Designing a minibinder against a RelA/SpoT domain-containing protein

The binder covers a mostly helical surface toward the C-terminal end of the target sequence, which comes from a RelA/SpoT domain-containing protein of Pseudomonadota. Leucines, valines and aromatic rings lie there among charged and polar side chains. All structures and changes in binding described here are computed predictions, and none has been checked by measurement.

Target sequence: MRSAISKTSIDALGERLRGGNLSDDDLRQLDSYRRTFADAYESVISAVRGLDLEPTGRPAKSTPAIVAKLRRGSIRLSQMQDIAGCRLVIDDTLHQNRVIHGLTSLFDNTLVHDRREMPNNGYRGVHVIVVINDRAVEIQVRTALQHVWAELSEKLSDVVGPDIKYGMGDPLCLELLERYSLLIAAIEGLEMDAAPQKLLEMKQYLKNKIQAAIRQLADFTGG

Starting binder, 63 residues: MTKKELNKKIYEALDNDDDEAFNKYLEEYKDLYSAKRYLIVKLMASQPGGAGKEILREYFRSQ

Predicted structure:
């Protein structure tokens, strides 16, 4: 049964979570709100699979992740666009563009956040926000290289702390992420012009280097 | 060797494109600083196309 939760009530809850101690009642209210995303999430997943795509995702972001995101900034809880979310990993930017156009044609109410030309701290993925029955579902559309970069960023953050995801912290870590981001953009910029076999080799080489970095970081944290 | 002396040796190895010396002094860097710092420098150095080592050269020049 869907709870009738007003935007005002949701935002008041969000402010209590941001500023105060987390009471059991506040946590129960947040769980109730999280559950209201399930129908929208399943509708989006079904529709995306109807395009012969294989999304991975979850119907709601975890409670600790929601609270952490509220505490990092001033976003209102009712305006958080990534509570429900899924991801598509696409082989190249040409296919990525077709998927984005397919998604914006499939759903009536969409908003596109495109980070490819103006990256967010090196992140170059494209997010399509779909609103169904007043609930936002975030579809992350990434190429394979954009995705492995995002995994590097997350794993590096596990080693050195979360500041690097927000453009802060160790300058050498920030340079590491920026240089890989620029290399990915340069290689993907060749997709219209380069010989397909050579470009595929370059992409695989870069992907392998980033994956090796991820494994070394994982070994450091798992060790 | 002091941190300042080691940083200078690493810079000189990078400036001379001396990979053997760089790797040797980077092992000392691990011991003198930390395993975390070693890992970060090593990841930077392993980036394709030499761009990572150019950034490290400037980094160690300024240390």
């Amino acid at each position: 049964m869907r709870s009738a939760i007003s935007k005002t009530s949701i935002d008041a809850l969000g402010e209590r979570l941001r500023g105060g101690n987390l009471s059991d009642d506040d946590l129960r209210q947040l769980d109730s709100y999280r559950r209201t995303f399930a129908d929208a999430y399943e509708s989006v997943i079904s529709a995306v699979r109807g395009l012969d795509l294989e999304p991975t995702g979850r119907p709601a972001k975890s409670t600790p992740a929601i609270v952490a995101k509220l505490r990092r900034g001033s976003i209102r809880l009712s305006q958080m666009q990534d509570i429900a979310g899924c991801r598509l990993v696409i082989d190249d930017t040409l296919h990525q563009n077709r998927v984005i156009h397919g998604l914006t044609s499939l759903f009536d109410n969409t908003l596109v956040h495109d980070r490819r030309e103006m990256p967010n701290n090196g992140y170059r993925g494209v997010h399509v926000i779909v609103v169904i029955n007043d609930r936002a579902v975030e579809i992350q559309v990434r190429t394979a290289l954009q995705h492995v970069w995002a995994e590097l960023s997350e794993k590096l953050s596990d080693v050195v702390g979360p500041d690097i995801k927000y453009g802060m912290g160790d300058p050498l870590c920030l340079e590491l992420l920026e240089r890989y981001s620029l290399l990915i953009a340069a290689i993907e910029g060749l997709e219209m012009d380069a010989a397909p076999q050579k470009l595929l080799e370059m992409k695989q080489y870069l992907k392998n280097k980033i994956q090796a970095a991820i494994r070394q970081l994982a070994d450091f944290t798992g060790g | 060797m002091t941190k300042k002396e080691l940083n200078k040796k690493i810079y000189e190895a990078l400036d001379n494109d001396d990979d053997e010396a760089f790797n040797k002094y980077l092992e000392e860097y691990k011991d003198l600083y930390s395993a975390k710092r070693y890992l970060i420098v090593k990841l930077m150095a392993s980036q394709p196309g030499g761009a990572g080592k150019e950034i490290l050269r400037e980094y160690f020049r300024s240390q």

The binder meets this surface with its third helix, the following loop and its fourth helix. Each mutant is made from, and compared with, the parent sequence, meaning the best design so far. Mutations are always in the binder, and target residues are always labelled as such.

Q: Binder Arg37, on the third helix, forms a salt bridge with Asp170 in a target loop. Is the p.Arg37Gln mutant predicted to lose affinity for the target?

A: Yes, predicted affinity is lost, and the parent sequence stays. Gln37 only grazes target Asp170. Glutamine is polar but uncharged, so the missing charge pair is the likely cause.

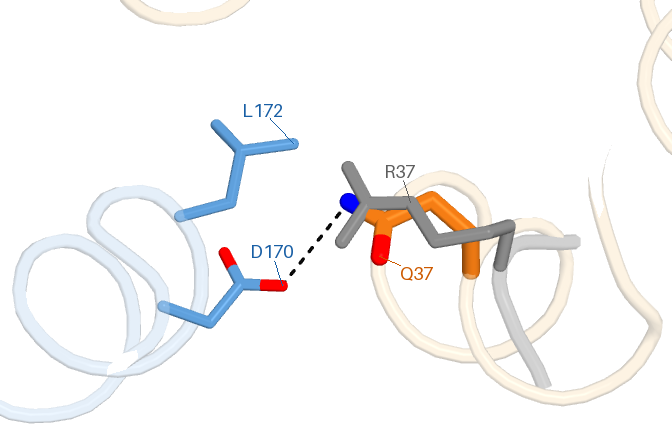
The p.Arg37Gln site with target Asp170 and Leu172, showing the old side chain in gray, the new one in orange and target residues in blue. Dashes in these pictures mark polar contacts in a single prediction; only those that persist from model to model count as bonds in the text.

Q: Binder Gln47, in the loop, hydrogen-bonds to the backbone of target Leu176 and lies against target Leu176, Arg179 and Tyr180. Binder Leu56, on the fourth helix, touches target Leu172. Is the predicted effect of p.Gln47Ser/p.Leu56Glu on affinity enhancing, neutral or detrimental?

A: Strongly detrimental in the model. Ser47 hydrogen-bonds to target Arg179 and touches target Tyr180, while Glu56 finds no lasting partner. The binder shifts, picking up contacts with target Val160, Leu172 and Ile187, but its Pro48 leaves target Lys209 and its Ile55 leaves target Glu175 and Arg179. Lost packing against the two target leucines may be responsible, though the mutations cannot be judged separately.

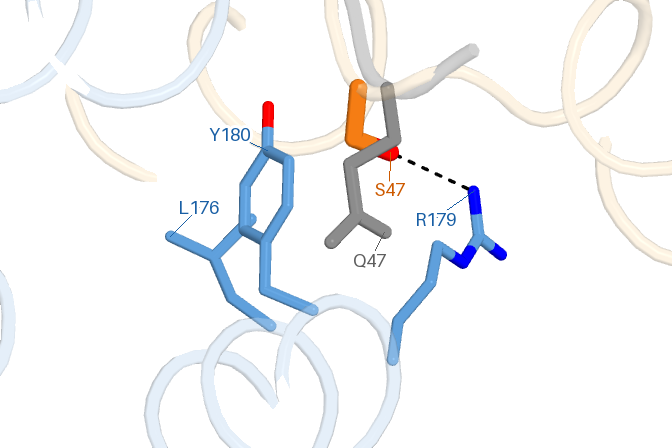
The p.Gln47Ser site with target Leu176, Arg179 and Tyr180.

Q: Binder Ser46 ends the third helix and makes a backbone hydrogen bond to target Lys209. Binder Ile55, on the fourth helix, rests against target Glu175 and Arg179. Which direction does predicted binding move with p.Ser46Gln/p.Ile55Val?

A: Upward, and this mutant becomes the parent sequence. Gln46 keeps the backbone bond and adds a hydrogen bond to target Gln216, while the smaller Val55 keeps the partners of isoleucine. Either change could improve the fit, and the appearance of a new bond does not establish it as the cause.

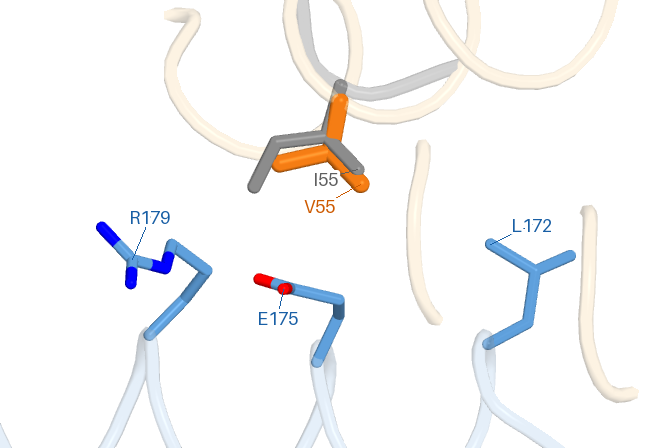
The p.Ile55Val site with target Leu172, Glu175 and Arg179.

Q: Binder Leu43, on the third helix, sits among target Leu176, Ala213, Gln216 and Leu217. Is the p.Leu43His mutant expected to hold onto the target as well as before?

A: No, it is predicted to hold on far less well. His43 still touches target Leu176 and Ala213 and hydrogen-bonds to target Gln216, but loses target Leu217. Binder Ala35 gains contact with target Phe220, while binder Gln46 and Gln47 lose their hydrogen bonds to the target. A flat, polar ring probably suits this largely nonpolar site poorly and unsettles its neighbors.

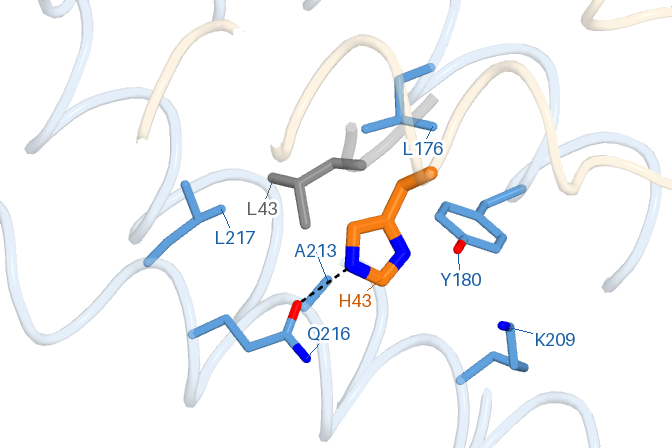
The p.Leu43His site with target Leu176, Ala213, Gln216 and Leu217.

Q: Binder Tyr33, on the second helix, has no lasting contact with the target. Does the p.Tyr33Phe mutant lose affinity in the model?

A: No, predicted affinity is about the same, and the parent sequence is kept. Phe33 also stays clear of the target, so the deleted hydroxyl presumably contributes little to the interface.

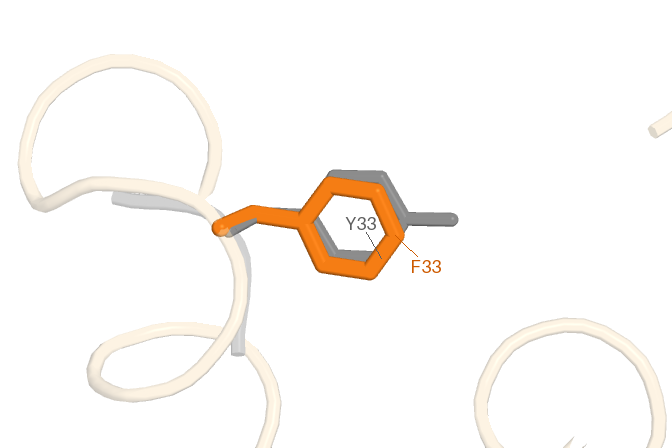
The p.Tyr33Phe site, with no target residue near enough to be drawn.

Q: Binder Lys36 lies against target Val159 and Phe220, and binder Lys42 hydrogen-bonds to target Gln216. Binder Leu43 and Gln47 both touch target Leu176, among other partners. How does the model classify p.Lys36Ser/p.Lys42Tyr/p.Leu43Val/p.Gln47Pro: enhancing, neutral or detrimental?

A: Detrimental, with a large fall in predicted affinity. The mutant cannot be placed reliably on the target, so its contacts are unknown. Serine and valine shorten side chains used in packing, and proline constrains the loop, but no single mutation can be blamed.

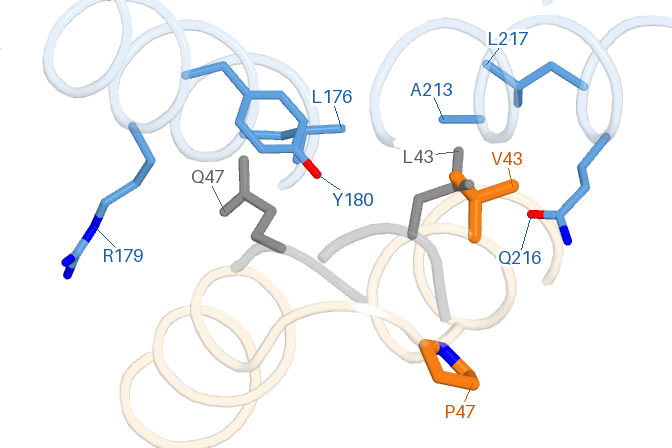
The p.Leu43Val/p.Gln47Pro sites with target Leu176, Arg179, Tyr180, Ala213 and Leu217.

Q: In the parent sequence, binder Arg37 pairs with target Asp170. Which way does computed binding move with p.Arg37Tyr?

A: Steeply downward. Tyr37 makes only glancing contact with target Asp170. As with glutamine, losing the salt bridge is the likely cost. The contacts do not explain why tyrosine fares worse.

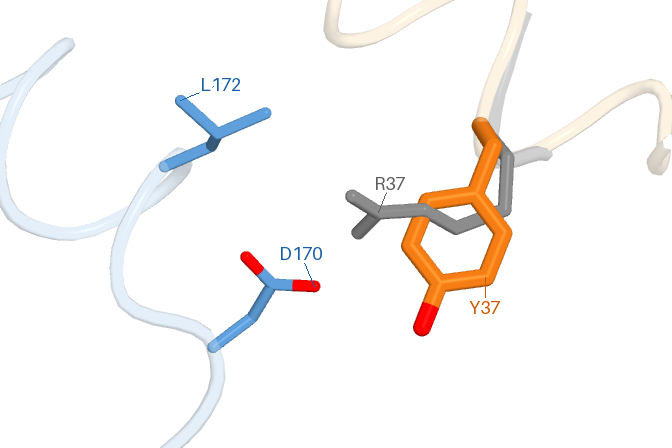
The p.Arg37Tyr site with target Asp170 and Leu172.

Q: Near the bridge from binder Arg37 to target Asp170, binder Leu39 rests on target Leu217 and Phe220. Does the modelled p.Arg37Glu/p.Leu39Met mutant hold on as well as the parent sequence?

A: No, its predicted hold is much weaker. Glu37 has no stable partner, and Met39 keeps target Phe220 but trades target Leu217 for target Gln216. Binder Ala35 reaches target Phe220, while binder Lys36 leaves target Val159. Putting a negative charge near the target's aspartate plausibly hurts, although the methionine may contribute.

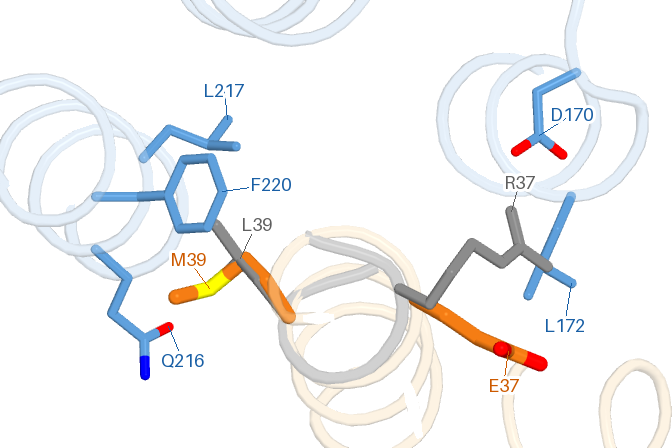
The p.Arg37Glu/p.Leu39Met sites with target Asp170, Gln216, Leu217 and Phe220.

Q: Binder Leu39 and Leu43 share target Leu217, and binder Gln46 bonds to target Lys209 and Gln216. Binder Pro48 nestles among target Tyr180, Leu183, Tyr205 and Lys209. Is p.Leu39Gln/p.Leu43Ile/p.Gln46Glu/p.Pro48Trp predicted to cost affinity?

A: Yes, a great deal, and no trustworthy arrangement of the complex emerges. Tryptophan may be too large for the proline's site, and glutamine makes a nonpolar contact position polar. With four simultaneous mutations, these remain guesses.

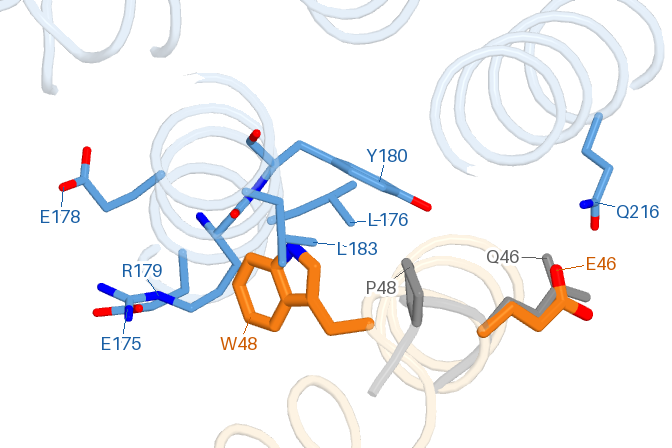
The p.Gln46Glu/p.Pro48Trp sites, laid onto the parent's pose, with target Arg179, Tyr180, Leu183 and Gln216.

Q: Binder Leu43 spans target Leu176, Ala213, Gln216 and Leu217, while binder Gln47 meets target Leu176, Arg179 and Tyr180. Is p.Leu43Gly/p.Gln47Lys enhancing, neutral or detrimental for computed affinity?

A: Severely detrimental, and the model leaves the binder's position uncertain. Glycine removes the leucine side chain and tends to destabilize helices, while lysine would bring a positive charge near target Arg179. Either or both could account for the result.

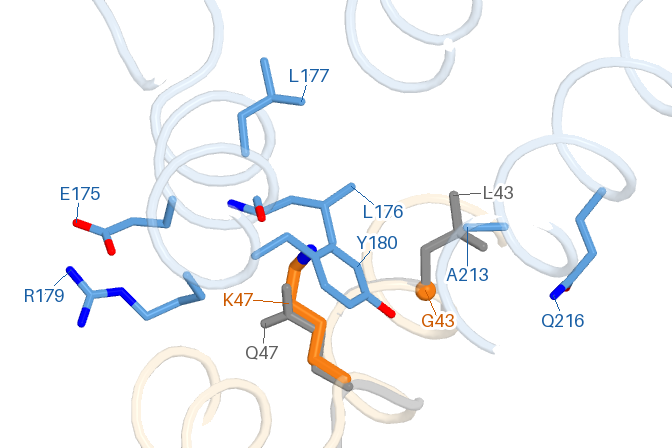
The p.Leu43Gly/p.Gln47Lys sites, laid onto the parent's pose, with target Leu176, Arg179, Tyr180 and Ala213.

Q: Binder Ala35 just brushes target Phe220, binder Leu39 and Leu43 cover the patch around target Leu217, and binder Tyr59 touches target Leu172. Which direction does predicted binding take with p.Ala35Ser/p.Leu39Tyr/p.Leu43Met/p.Tyr59Phe?

A: Sharply downward, with no dependable placement from which to read contacts. The replacements for the two leucines remain largely hydrophobic, which hints that shape matters too, but their effects cannot be separated from those of the other mutations.

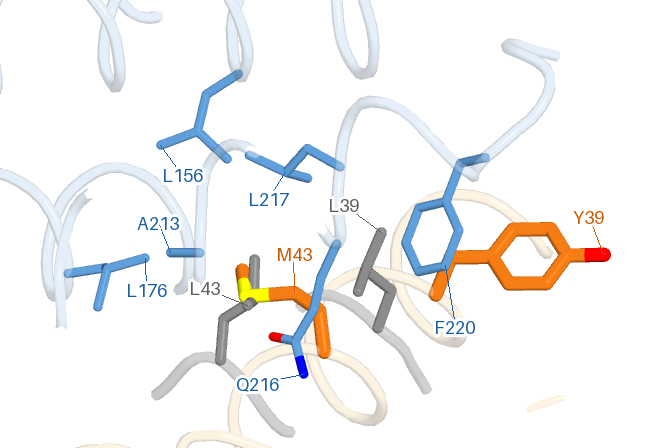
The p.Leu39Tyr/p.Leu43Met sites with target Leu156, Leu176, Ala213, Leu217 and Phe220.

Q: Binder Gln47 bonds to the backbone of target Leu176 and lies along that residue and target Arg179 and Tyr180. Is the p.Gln47Asp mutant predicted to hold on as well as before?

A: No, it holds on less well in the model. Asp47 forms a salt bridge with target Arg179 but gives up the glutamine's packing and hydrogen bond. Binder Gln46 also loses its bond to target Lys209, and binder Val55 loses target Arg179. The new charge pair apparently cannot repay these losses.

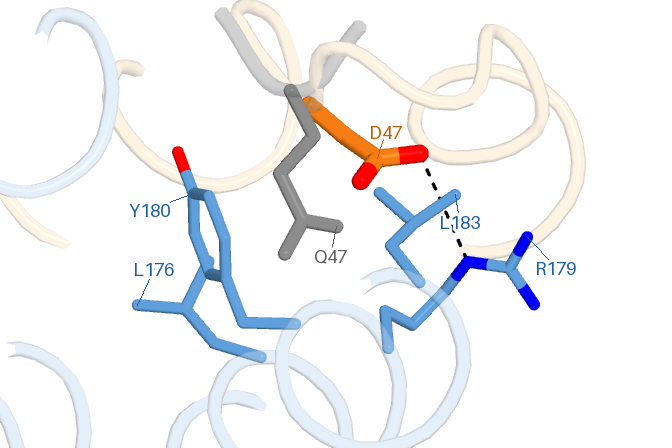
The p.Gln47Asp site with target Leu176, Arg179, Tyr180 and Leu183.

Q: The parent sequence still has Gln47, with its hydrogen bond and its packing against target Leu176, Arg179 and Tyr180. Does the p.Gln47Met mutant lose computed affinity?

A: No, it gains predicted affinity and becomes the parent sequence. Met47 touches the same target residues without the hydrogen bond. A flexible, nonpolar chain of similar length probably suits the leucine, the aromatic ring and the arginine's hydrocarbon stem, and costs less to remove from water.

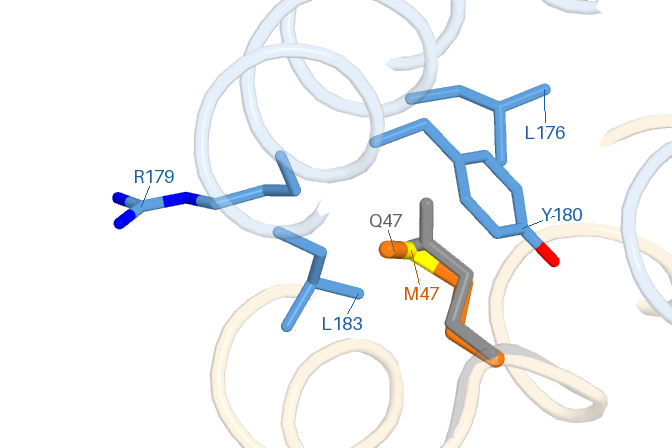
The p.Gln47Met site with target Leu176, Arg179, Tyr180 and Leu183.

Q: Binder Ile40, in the middle of the third helix, presses against target Leu172 and Cys173. Is the modelled effect of p.Ile40Trp on affinity enhancing, neutral or detrimental?

A: Highly detrimental. This mutation alone leaves the model without a credible docked position. The likely reason is crowding, since tryptophan's double ring needs much more room than isoleucine.

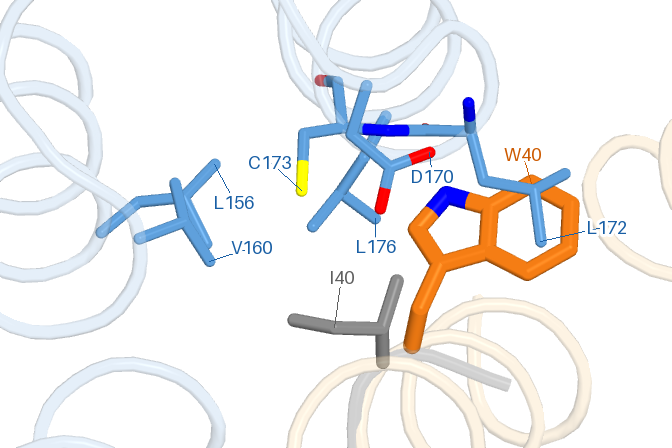
The p.Ile40Trp site, laid onto the parent's pose, with target Leu156, Val160, Leu172, Cys173 and Leu176.

Q: Binder Gln46 makes a backbone hydrogen bond to target Lys209 and also bonds to target Gln216. Where does predicted binding move with p.Gln46Leu?

A: Nowhere; it stays about flat, and the parent sequence retains glutamine. Leu46 keeps the backbone bond and loses the one to target Gln216. This suggests that the latter is dispensable, and cautions against crediting it for the earlier gain from p.Ser46Gln/p.Ile55Val.

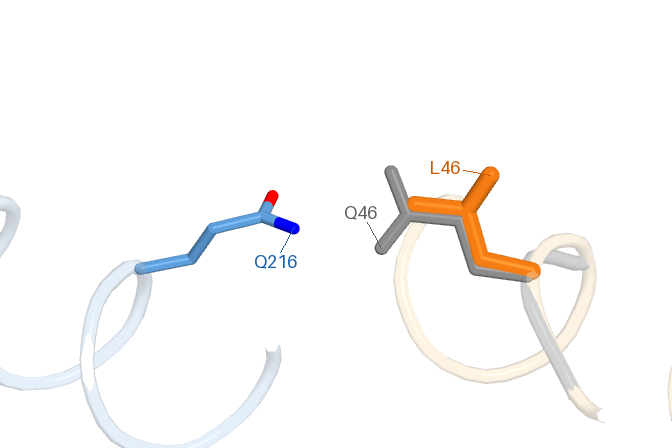
The p.Gln46Leu site with target Gln216.

Q: Binder Met44, on the third helix, touches target Leu172, Glu175 and Leu176, whereas binder Ser34, Tyr38 and Ser62 have no persistent target contacts. Is the p.Ser34Gly/p.Tyr38Ala/p.Met44Leu/p.Ser62Lys mutant expected to hold on as well as before?

A: Yes, and even better in the prediction, so all four mutations enter the parent sequence. Leu44 touches target Leu172 and Leu176 but no longer target Glu175, and the other new residues stay off the interface. Binder Ala35 gains target Phe220 and binder Lys36 gains target Val160, while binder Leu56 loses target Leu172. Leucine may fit more neatly, or the other mutations may adjust how the helix sits; the credit cannot be divided.

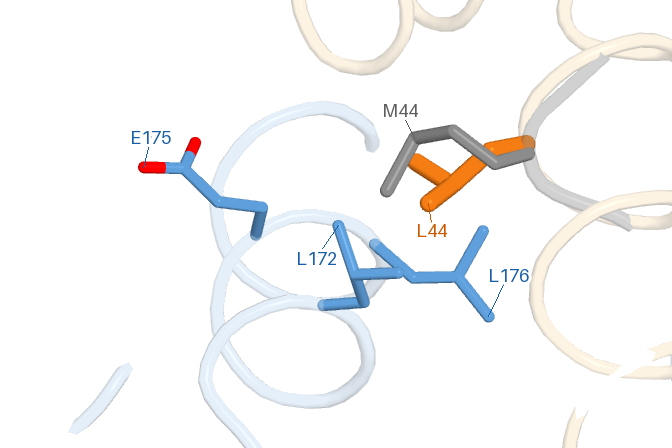
The p.Met44Leu site with target Leu172, Glu175 and Leu176.

Q: Binder Leu39 touches target Leu217 and Phe220, and binder Leu43, Leu44 and Met47 gather around target Leu176. Is the p.Leu39His/p.Leu43Ile/p.Leu44Lys/p.Met47Ala mutant predicted to lose affinity?

A: Yes, the predicted loss is large, and no convincing complex forms in the model. Together the mutations add polarity and charge to a nonpolar face, alter its shape and shorten a side chain, which probably spoils its fit.

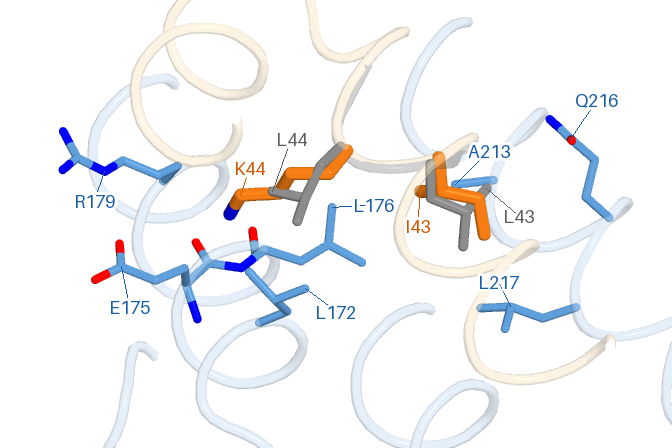
The p.Leu43Ile/p.Leu44Lys sites, laid onto the parent's pose, with target Leu172, Glu175, Leu176, Ala213 and Leu217.

The best design overall carries p.Ser34Gly/p.Tyr38Ala/p.Met44Leu/p.Ser46Gln/p.Gln47Met/p.Ile55Val/p.Ser62Lys. It is predicted to bind far better than the starting binder, and its interface is modelled with confidence.

Final sequence: MTKKELNKKIYEALDNDDDEAFNKYLEEYKDLYGAKRALIVKLLAQMPGGAGKEVLREYFRKQ

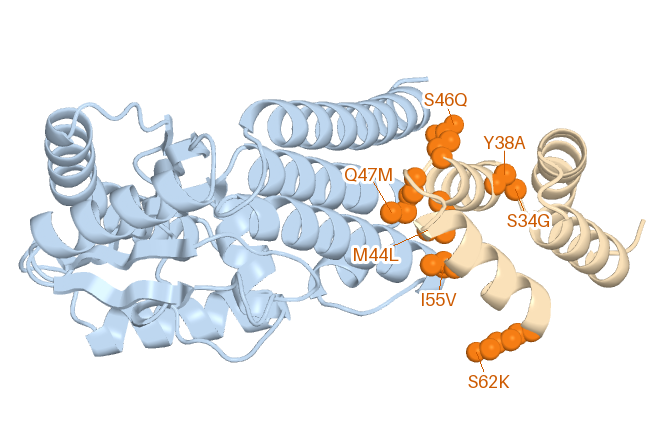
The whole final complex, with the target in pale blue, the binder in pale orange and side chains that differ from the start as orange spheres.

For this target, the predictions favor a binder face of medium-sized hydrophobic side chains: Leu39 against target Leu217 and Phe220, Ile40 against target Leu172 and Cys173, Leu43 among target Leu176, Ala213 and Leu217, and Leu44 across target Leu172 and Leu176. In the binder's loop, methionine is preferred at position 47 over glutamine or aspartate, beside Pro48 on target Tyr180, Leu183 and Tyr205. Arginine is favored at binder position 37, opposite target Asp170. Binder Ala35, Lys36, Val55 and Tyr59 complete the contact surface, and position 46 makes its backbone bond to target Lys209 with serine, glutamine or leucine.

The predictions disfavor removing the positive charge at binder position 37, adding a bulky ring at 40, placing a polar ring at 43, or trading packing for a short acidic side chain at 47. Every mutant that replaces Leu43 fares far worse, although only histidine is tried alone, so leucine remains the best-supported choice there.